# Fitting a helical minibinder to a GNAT acetyltransferase

How can a binder cover an oily patch when charged side chains line its edges? That is the problem posed by this site on a GNAT family acetyltransferase from Thalassococcus, where a helix displays phenylalanine, methionine and leucine near arginine, lysine and aspartate.

The target: MKQTCVDIAEEADLSAIAAMLATLNDLHARQIPSRFRSDVTVADLEGFLRDKLATGAQAVVYRTEGVARAYLLWLVDGRPGDVLRHPRKVATLDQIYVDPICRRRGVARRMIRFFEMQAQLAGCSEWVATHYAFNNASQSLLQGAGAASDFYRLAKRL

The starting 88-residue binder: VDEDEEEEELDASFKKLLKSIRDLNKEVSKLSNKKGFDKNLKKIRKSLARLESSIEDALKNKRLSEEFLRAAIYSFRKIAKEFEALQR

Computed backbone of the complex, before any changes:
């Protein structure tokens, strides 16, 4: 028996994705309040997501009983290169979140596999993701999916 | 359902998709011959060739899945929409 719970996001999923993004943003706002707003509404986030999708982002969902319980947002980022660098087509994994009730069931890995298929079909030679240093759960997930650290961004407050 | 029967259904679906890809490729070639060099048409031709090759490899190696079929159909629809936009 084959399962098809992982799929391309549809309009009906946006409200659930926005609620998950609100939860994700709250985690970041608690850790880095100087950078992340704590006054963002779900309606604001739906608009934000619509704008991302309208400008080329793509979303994967995992559904149970017709309800999105996890999502992955990504985009194709064409890097034209310069005198120093080769041109590359990169798939950027922008956001990933799994509702706690679905964790430890391989959902994130399944969504990443689907994303990798889409990225390969789009002609991407690699995918990249960035997470804040405090987010050990994201680091573990991405490394478990086969990603390796390739650069570090350091910041100093003035 | 029998694994062989499910694979046969996936195989047929991919072959149907492959036919659609090849049909679109013919339409893209007709426009390319009429217009000459076009950066956007070149990108579309590359995308179609990549998609065709990926499906052919999956068929040959029996590496078919419903997830891959859905991803491939979505990719084809995006390319077709891009081509349609160029004809306007």
């Amino acid at each position: 028996m084959k399962q098809t719970c992982v799929d391309i996001a549809e309009e009906a999923d946006l409200s659930a994705i926005a609620a998950m993004l609100a939860t994700l943003n709250d985690l970041h706002a608690r850790q880095i309040p100087s950078r992340f707003r704590s006054d963002v509404t779900v309606a604001d986030l739906e608009g934000f997501l619509r704008d991302k999708l309208a400008t080329g982002a793509q979303a994967v969902v995992y559904r149970t009983e017709g309800v999105a319980r996890a999502y992955l947002l990504w985009l194709v980022d064409g890097r034209p290169g310069d005198v120093l660098r080769h041109p590359r087509k990169v798939a950027t994994l922008d956001q990933i979140y799994v509702d706690p009730i679905c964790r430890r069931r391989g959902v994130a890995r399944r969504m990443i596999r689907f994303f990798e298929m889409q990225a390969q079909l789009a002609g991407c030679s690699e995918w990249v993701a960035t997470h804040y240093a405090f987010n050990n759960a994201s680091q573990s997930l991405l490394q478990g999916a086969g990603a390796a650290s390739d650069f570090y961004r350091l910041a100093k407050r003035l | 359902v029998d694994e062989d029967e499910e694979e046969e259904e996936l195989d047929a679906s991919f072959k149907k998709l492959l036919k659609s890809i090849r049909d679109l490729n013919k339409e893209v070639s007709k426009l390319s011959n009429k217009k000459g060099f076009d950066k956007n048409l070149k990108k579309i031709r590359k995308s179609l060739a990549r998609l065709e090759s990926s499906i052919e490899d999956a068929l040959k190696n029996k590496r078919l899945s419903e997830e891959f079929l859905r991803a491939a159909i979505y990719s084809f629809r995006k390319i077709a929409k891009e081509f349609e936009a160029l004809q306007r």

All structures and binding outcomes here are computed predictions, and none comes from an assay. Each design makes replacements in the template, meaning the best binder so far.

## Helix 2 and the target helix

Q: Binder S54 only grazes target L121, and binder K81 has no steady contact. Should S54M+K81A be considered a gain-of-binding variant?

A: Yes, it is predicted to gain binding and becomes the template. M54 rests on target Q120 and L121, binder R50 gains contact with L121, including a backbone hydrogen bond, and A81 stays clear. Methionine's nonpolar reach plausibly helps, although neither replacement is tested alone.

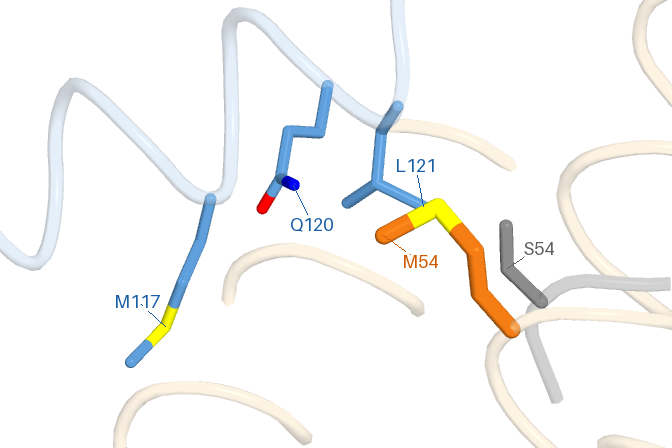
S54M beside target M117, Q120 and L121, with the old side chain gray, the new one orange and target residues blue. Only one of the repeated predictions is pictured each time, with dashes for its possible hydrogen bonds; the text goes by what most predictions agree on, which may be fewer bonds.

## Helix 3 across the patch

Q: Binder E67 forms a salt bridge with target R110 and lies against F114. What happens to binding with E67D?

A: Predicted binding improves, and this becomes the template. D67 keeps both contacts. Elsewhere, binder L51 meets target L121, R50 and F68 stop packing there, and R70 loses its salt bridge to target D7. The shorter acid may seat the helix better, but the contacts give no clear explanation.

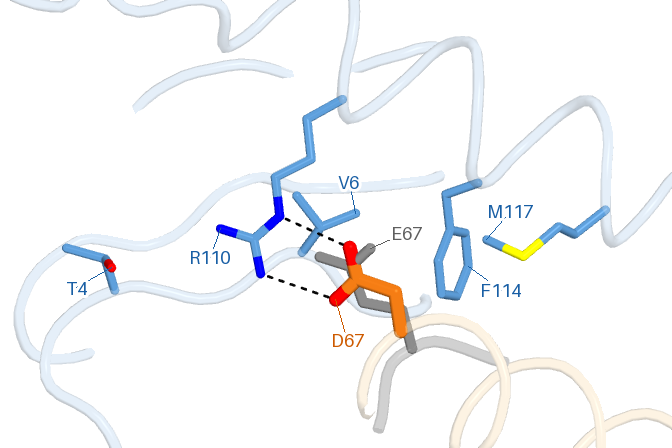
E67D with target R110, F114 and M117.

Q: Binder E66 has no steady contact, A71 sits on target F114, and Y74 on target I8. Would you keep E66W+A71F+Y74E or drop it?

A: Drop it; predicted binding suffers greatly. The binder adopts a different pose, with W66 on target R113, F71 out of steady contact and E74 brushing Q120. Bulk at 71 or the lost ring at 74 could be responsible.

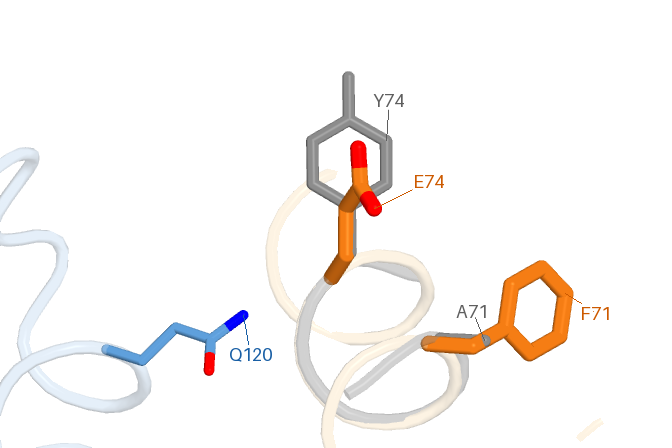
Y74E and A71F near target Q120, with the old binder laid onto the new pose.

Q: Binder E66 is free, F68 touches target M117, and R70 lies on target D7 and F114, hydrogen-bonding to the V6 backbone near R110. If the template acquires E66R+F68M+R70S, which way would binding move?

A: Downward, the prediction says. R66 stays free and M68 still meets M117, but S70 only skims V6, D7 and F114, and binder D67 leaves F114. Serine may be too small to cover this surface.

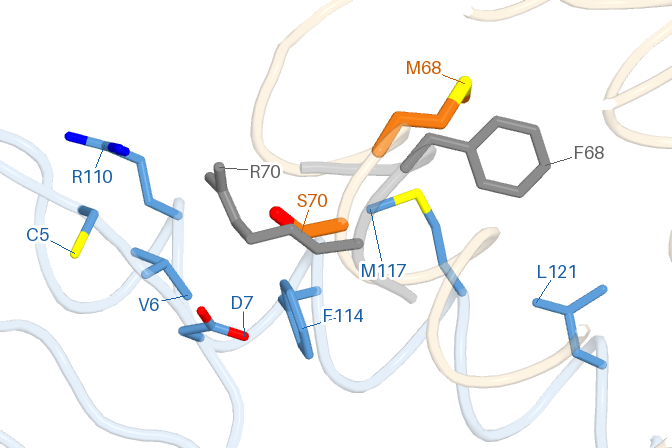
R70S and F68M with target V6, D7, F114 and M117.

Q: Binder F68 touches target M117, A72 grazes L121, and Y74 rests on I8. Which binds more tightly, F68I+A72Y+Y74F or the template?

A: The template, by a wide predicted margin. The variant finds no reliable placement, so there are no contacts to interpret. Tyrosine might crowd position 72, but the three replacements cannot be separated.

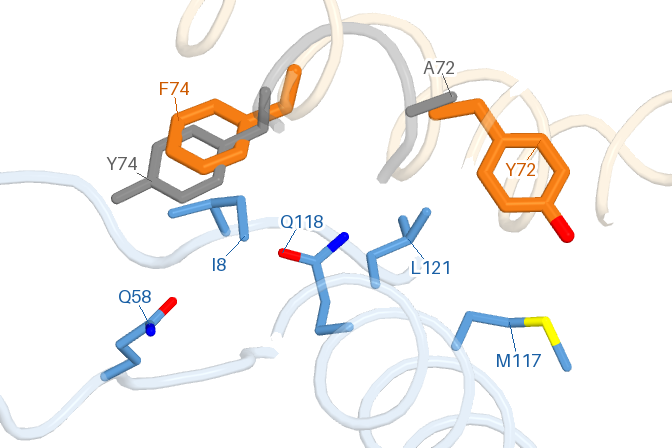
Y74F and A72Y with target I8, Q118 and L121.

Q: Binder F68 lies against target M117. Does F68D count as a gain-of-binding variant?

A: No, it is predicted to lose binding. D68 still touches M117 and forms a salt bridge with target R113, while binder D67 leaves F114 and S75 leaves L121. The new ion pair apparently cannot repay the cost of swapping a ring for a charge beside methionine.

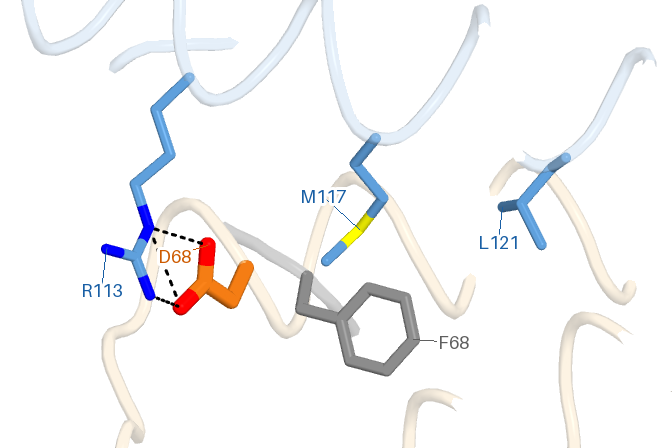
F68D with target R113, M117 and L121.

## Where both helices meet the target

Q: Binder M54 covers target Q120 and L121, while R70 contacts target V6, D7 and F114. What becomes of binding with M54L+R70Y?

A: It gets much weaker in the prediction, and no dependable pose emerges. Branched leucine or a rigid tyrosine ring may fit poorly where flexible chains lie in the template.

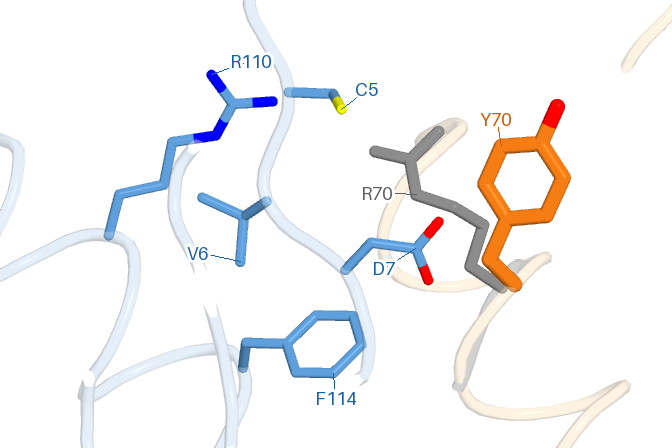
R70Y near target V6, D7 and F114, with the variant laid onto the template's pose.

Q: Binder R50 hydrogen-bonds to the target L121 backbone and touches G123, near the like-charged K89. Binder D67 engages target R110 and F114, and Y74 meets I8. Is R50M+D67N+Y74R one to keep or drop?

A: Drop it; modelled binding falls sharply, with no trustworthy pose. Methionine cannot supply arginine's side-chain hydrogen bond, asparagine cannot form a salt bridge, and position 74 loses its ring. Any of these could matter.

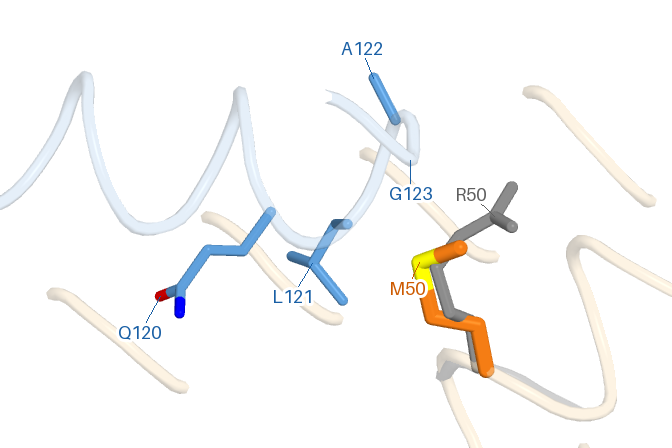
R50M near target L121, A122 and G123, with the variant laid onto the template's pose.

Q: Binder E66 has no lasting partner, A71 sits on target F114, and Y74 on I8. Suppose the template takes on E66D+A71R+Y74N: where does binding go?

A: Far downward, as computed, and the binder's placement is uncertain. This again enlarges residue 71 while removing the ring at 74, so crowding and lost nonpolar contact both remain possible causes.

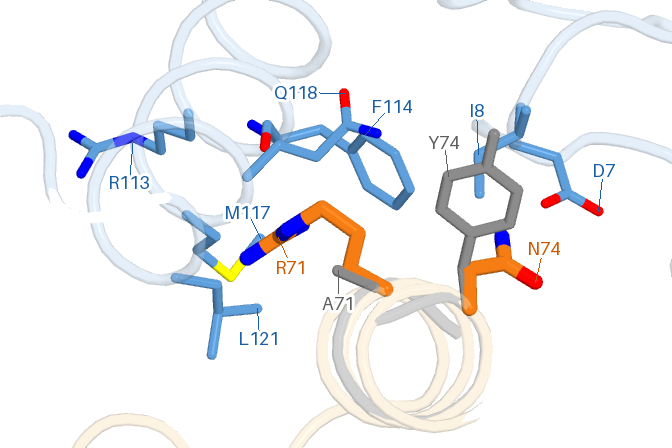
Y74N and A71R near target I8 and F114, with the variant laid onto the template's pose.

Q: Binder L51 touches target L121, R70 contacts V6, D7 and F114 close to R110, and Y74 rests on I8. Which binds more tightly, L51V+R70I+Y74W or the template?

A: The variant, by a large predicted margin, and it becomes the template. V51 keeps L121, I70 nestles against target T4, D7 and F114, and W74 keeps I8 while hydrogen-bonding to D7. Binder D67 also gains M117, and F68 regains L121. Better nonpolar coverage and less repulsion from R110 are likely contributors, though the credit belongs to the set.

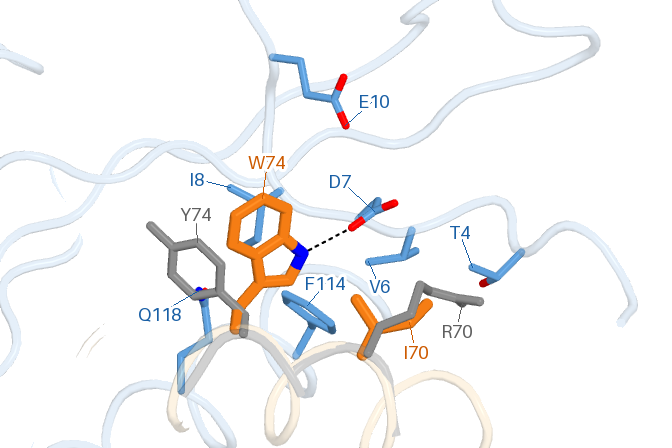
R70I and Y74W with target T4, D7, I8 and F114.

## The target strand and the central patch

Q: Binder W74 lies on target I8 and hydrogen-bonds to D7. Should W74H be considered a gain-of-binding variant?

A: No, predicted binding is about unchanged, and the template keeps W74. H74 holds the I8 contact without the hydrogen bond, suggesting that this bond adds little and a smaller ring suffices.

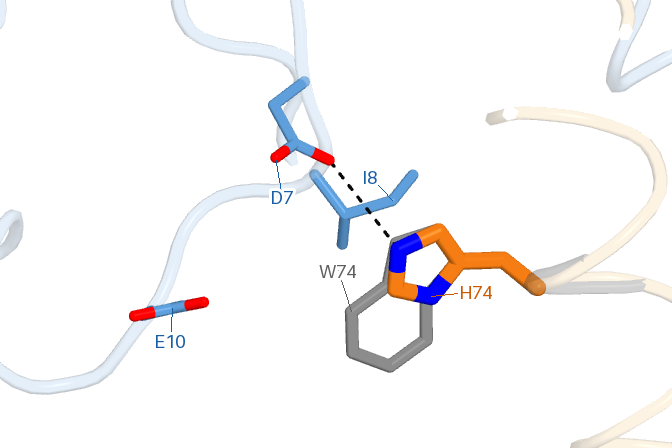
W74H with target D7, I8 and E10.

Q: Binder F68 spans target M117 and L121, I70 covers T4, D7 and F114, and A72 grazes L121. What happens to binding with F68D+I70R+A72V?

A: It is predicted to weaken. D68 keeps only M117, and V72 just brushes M117 and L121. R70 hydrogen-bonds to the V6 backbone but gives up T4 and F114 and sits near target R110. Charges probably serve this surface less well than nonpolar groups.

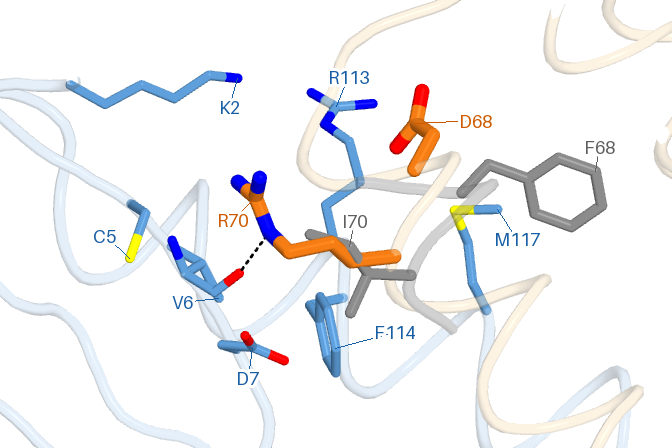
I70R and F68D with target V6, D7, F114 and M117.

Q: Binder R50 bonds to the target L121 backbone and touches G123, E66 skims K2 and T4, and F68 spans M117 and L121. Would you keep R50P+E66R+F68H?

A: Drop it; predicted binding suffers badly, and no credible pose is found. Proline removes the hydrogen-bonding side chain and may distort helix 2, though the other replacements could contribute.

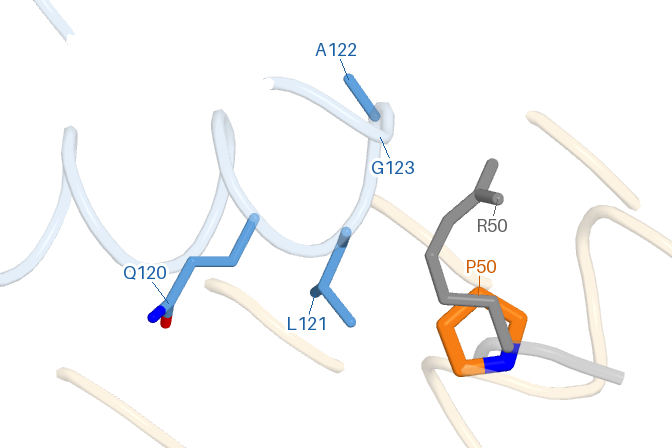
R50P with target L121, A122 and G123.

Q: Binder D67 pairs with target R110 and touches F114 and M117, F68 spans M117 and L121, and W74 engages D7 and I8. Which direction would binding move with D67E+F68Y+W74F?

A: Downward, according to the prediction. E67 keeps R110 and F114 and hydrogen-bonds to T4, but leaves M117. Y68 keeps both partners, while F74 retains only I8. The contacts explain little, although the result agrees with the earlier preference for aspartate at 67.

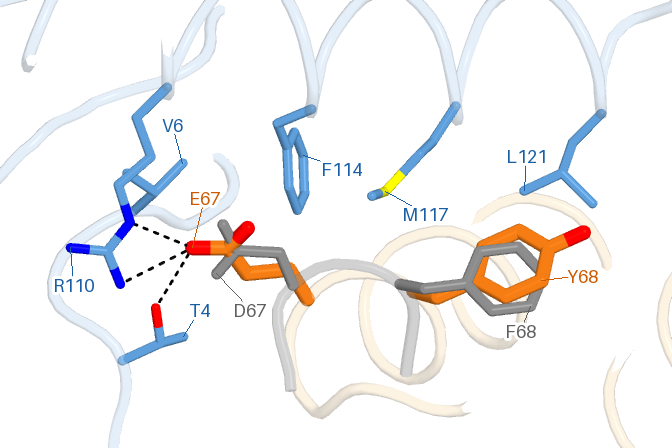
D67E and F68Y with target T4, R110, M117 and L121.

Q: Binder F68 covers target M117 and L121, and E84 has no steady contact. Which binds more tightly, F68D+E84A or the template?

A: The template is predicted to be far tighter. D68 pairs with target R113 and keeps M117 but loses L121, while binder D67 slips off F114 and M117. A84 stays clear. The earlier result for F68D alone makes it the likelier cause.

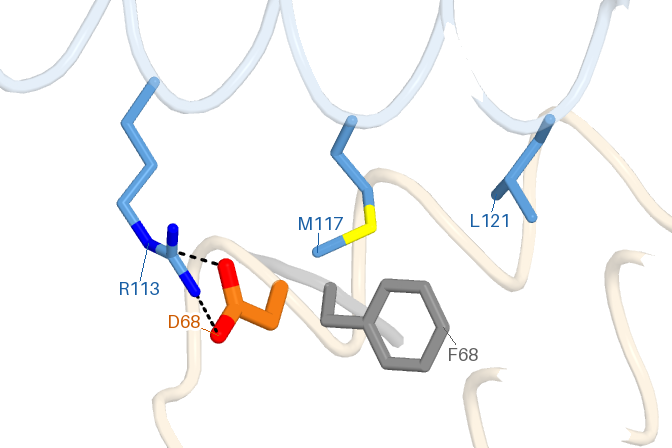
F68D with target R113, M117 and L121.

Q: Binder F68 rests on target M117 and L121, and I70 on T4, D7 and F114. Is F68D+I70R a gain-of-binding variant?

A: No, it shows a large predicted loss. D68 again trades L121 for R113, and R70 keeps D7 and F114 but approaches the positive target K2. Lost packing and repulsion may both contribute. The same pair fares less badly with A72V, for reasons the contacts leave unclear.

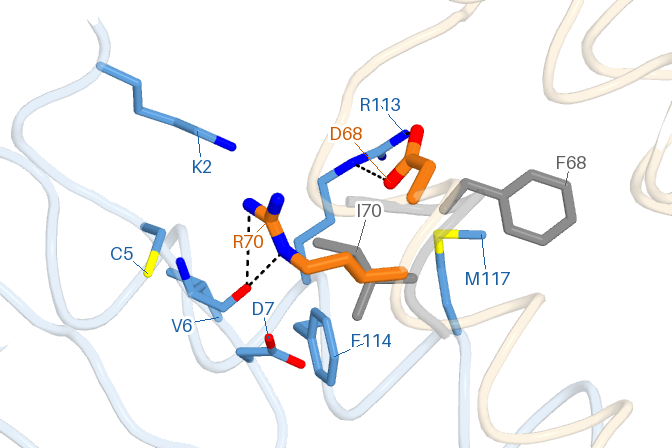
I70R and F68D with target K2, D7, R113 and M117.

## What this target wants

The best design carries L51V+S54M+E67D+R70I+Y74W+K81A. It has a confidently modelled interface and is predicted to bind far better than the start.

Its sequence: VDEDEEEEELDASFKKLLKSIRDLNKEVSKLSNKKGFDKNLKKIRKSLARVESMIEDALKNKRLSEDFLIAAIWSFRKIAAEFEALQR

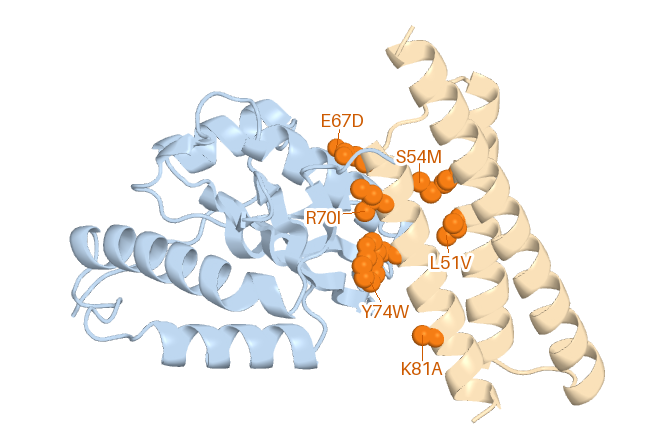
The final complex, with the target pale blue, the binder pale orange and side chains that differ from the start as orange spheres.

The predictions favor nonpolar coverage of target F114, M117 and L121, supplied by binder V51, M54, F68, I70 and a small A71, with S75 also touching L121. At the edges, they favor a short acid at 67 facing target R110, and a ring at 74 on target I8, where tryptophan and histidine do about equally well. Binder R50, which hydrogen-bonds to the target backbone, is retained throughout the improvements.

The clearest thing to avoid is aspartate at 68, even when it gains a salt bridge. Bulky residues at 71, nonaromatic polar residues at 74, replacements of R50 and a return to arginine at 70 also fare poorly in the predictions, though each is seen only alongside other replacements.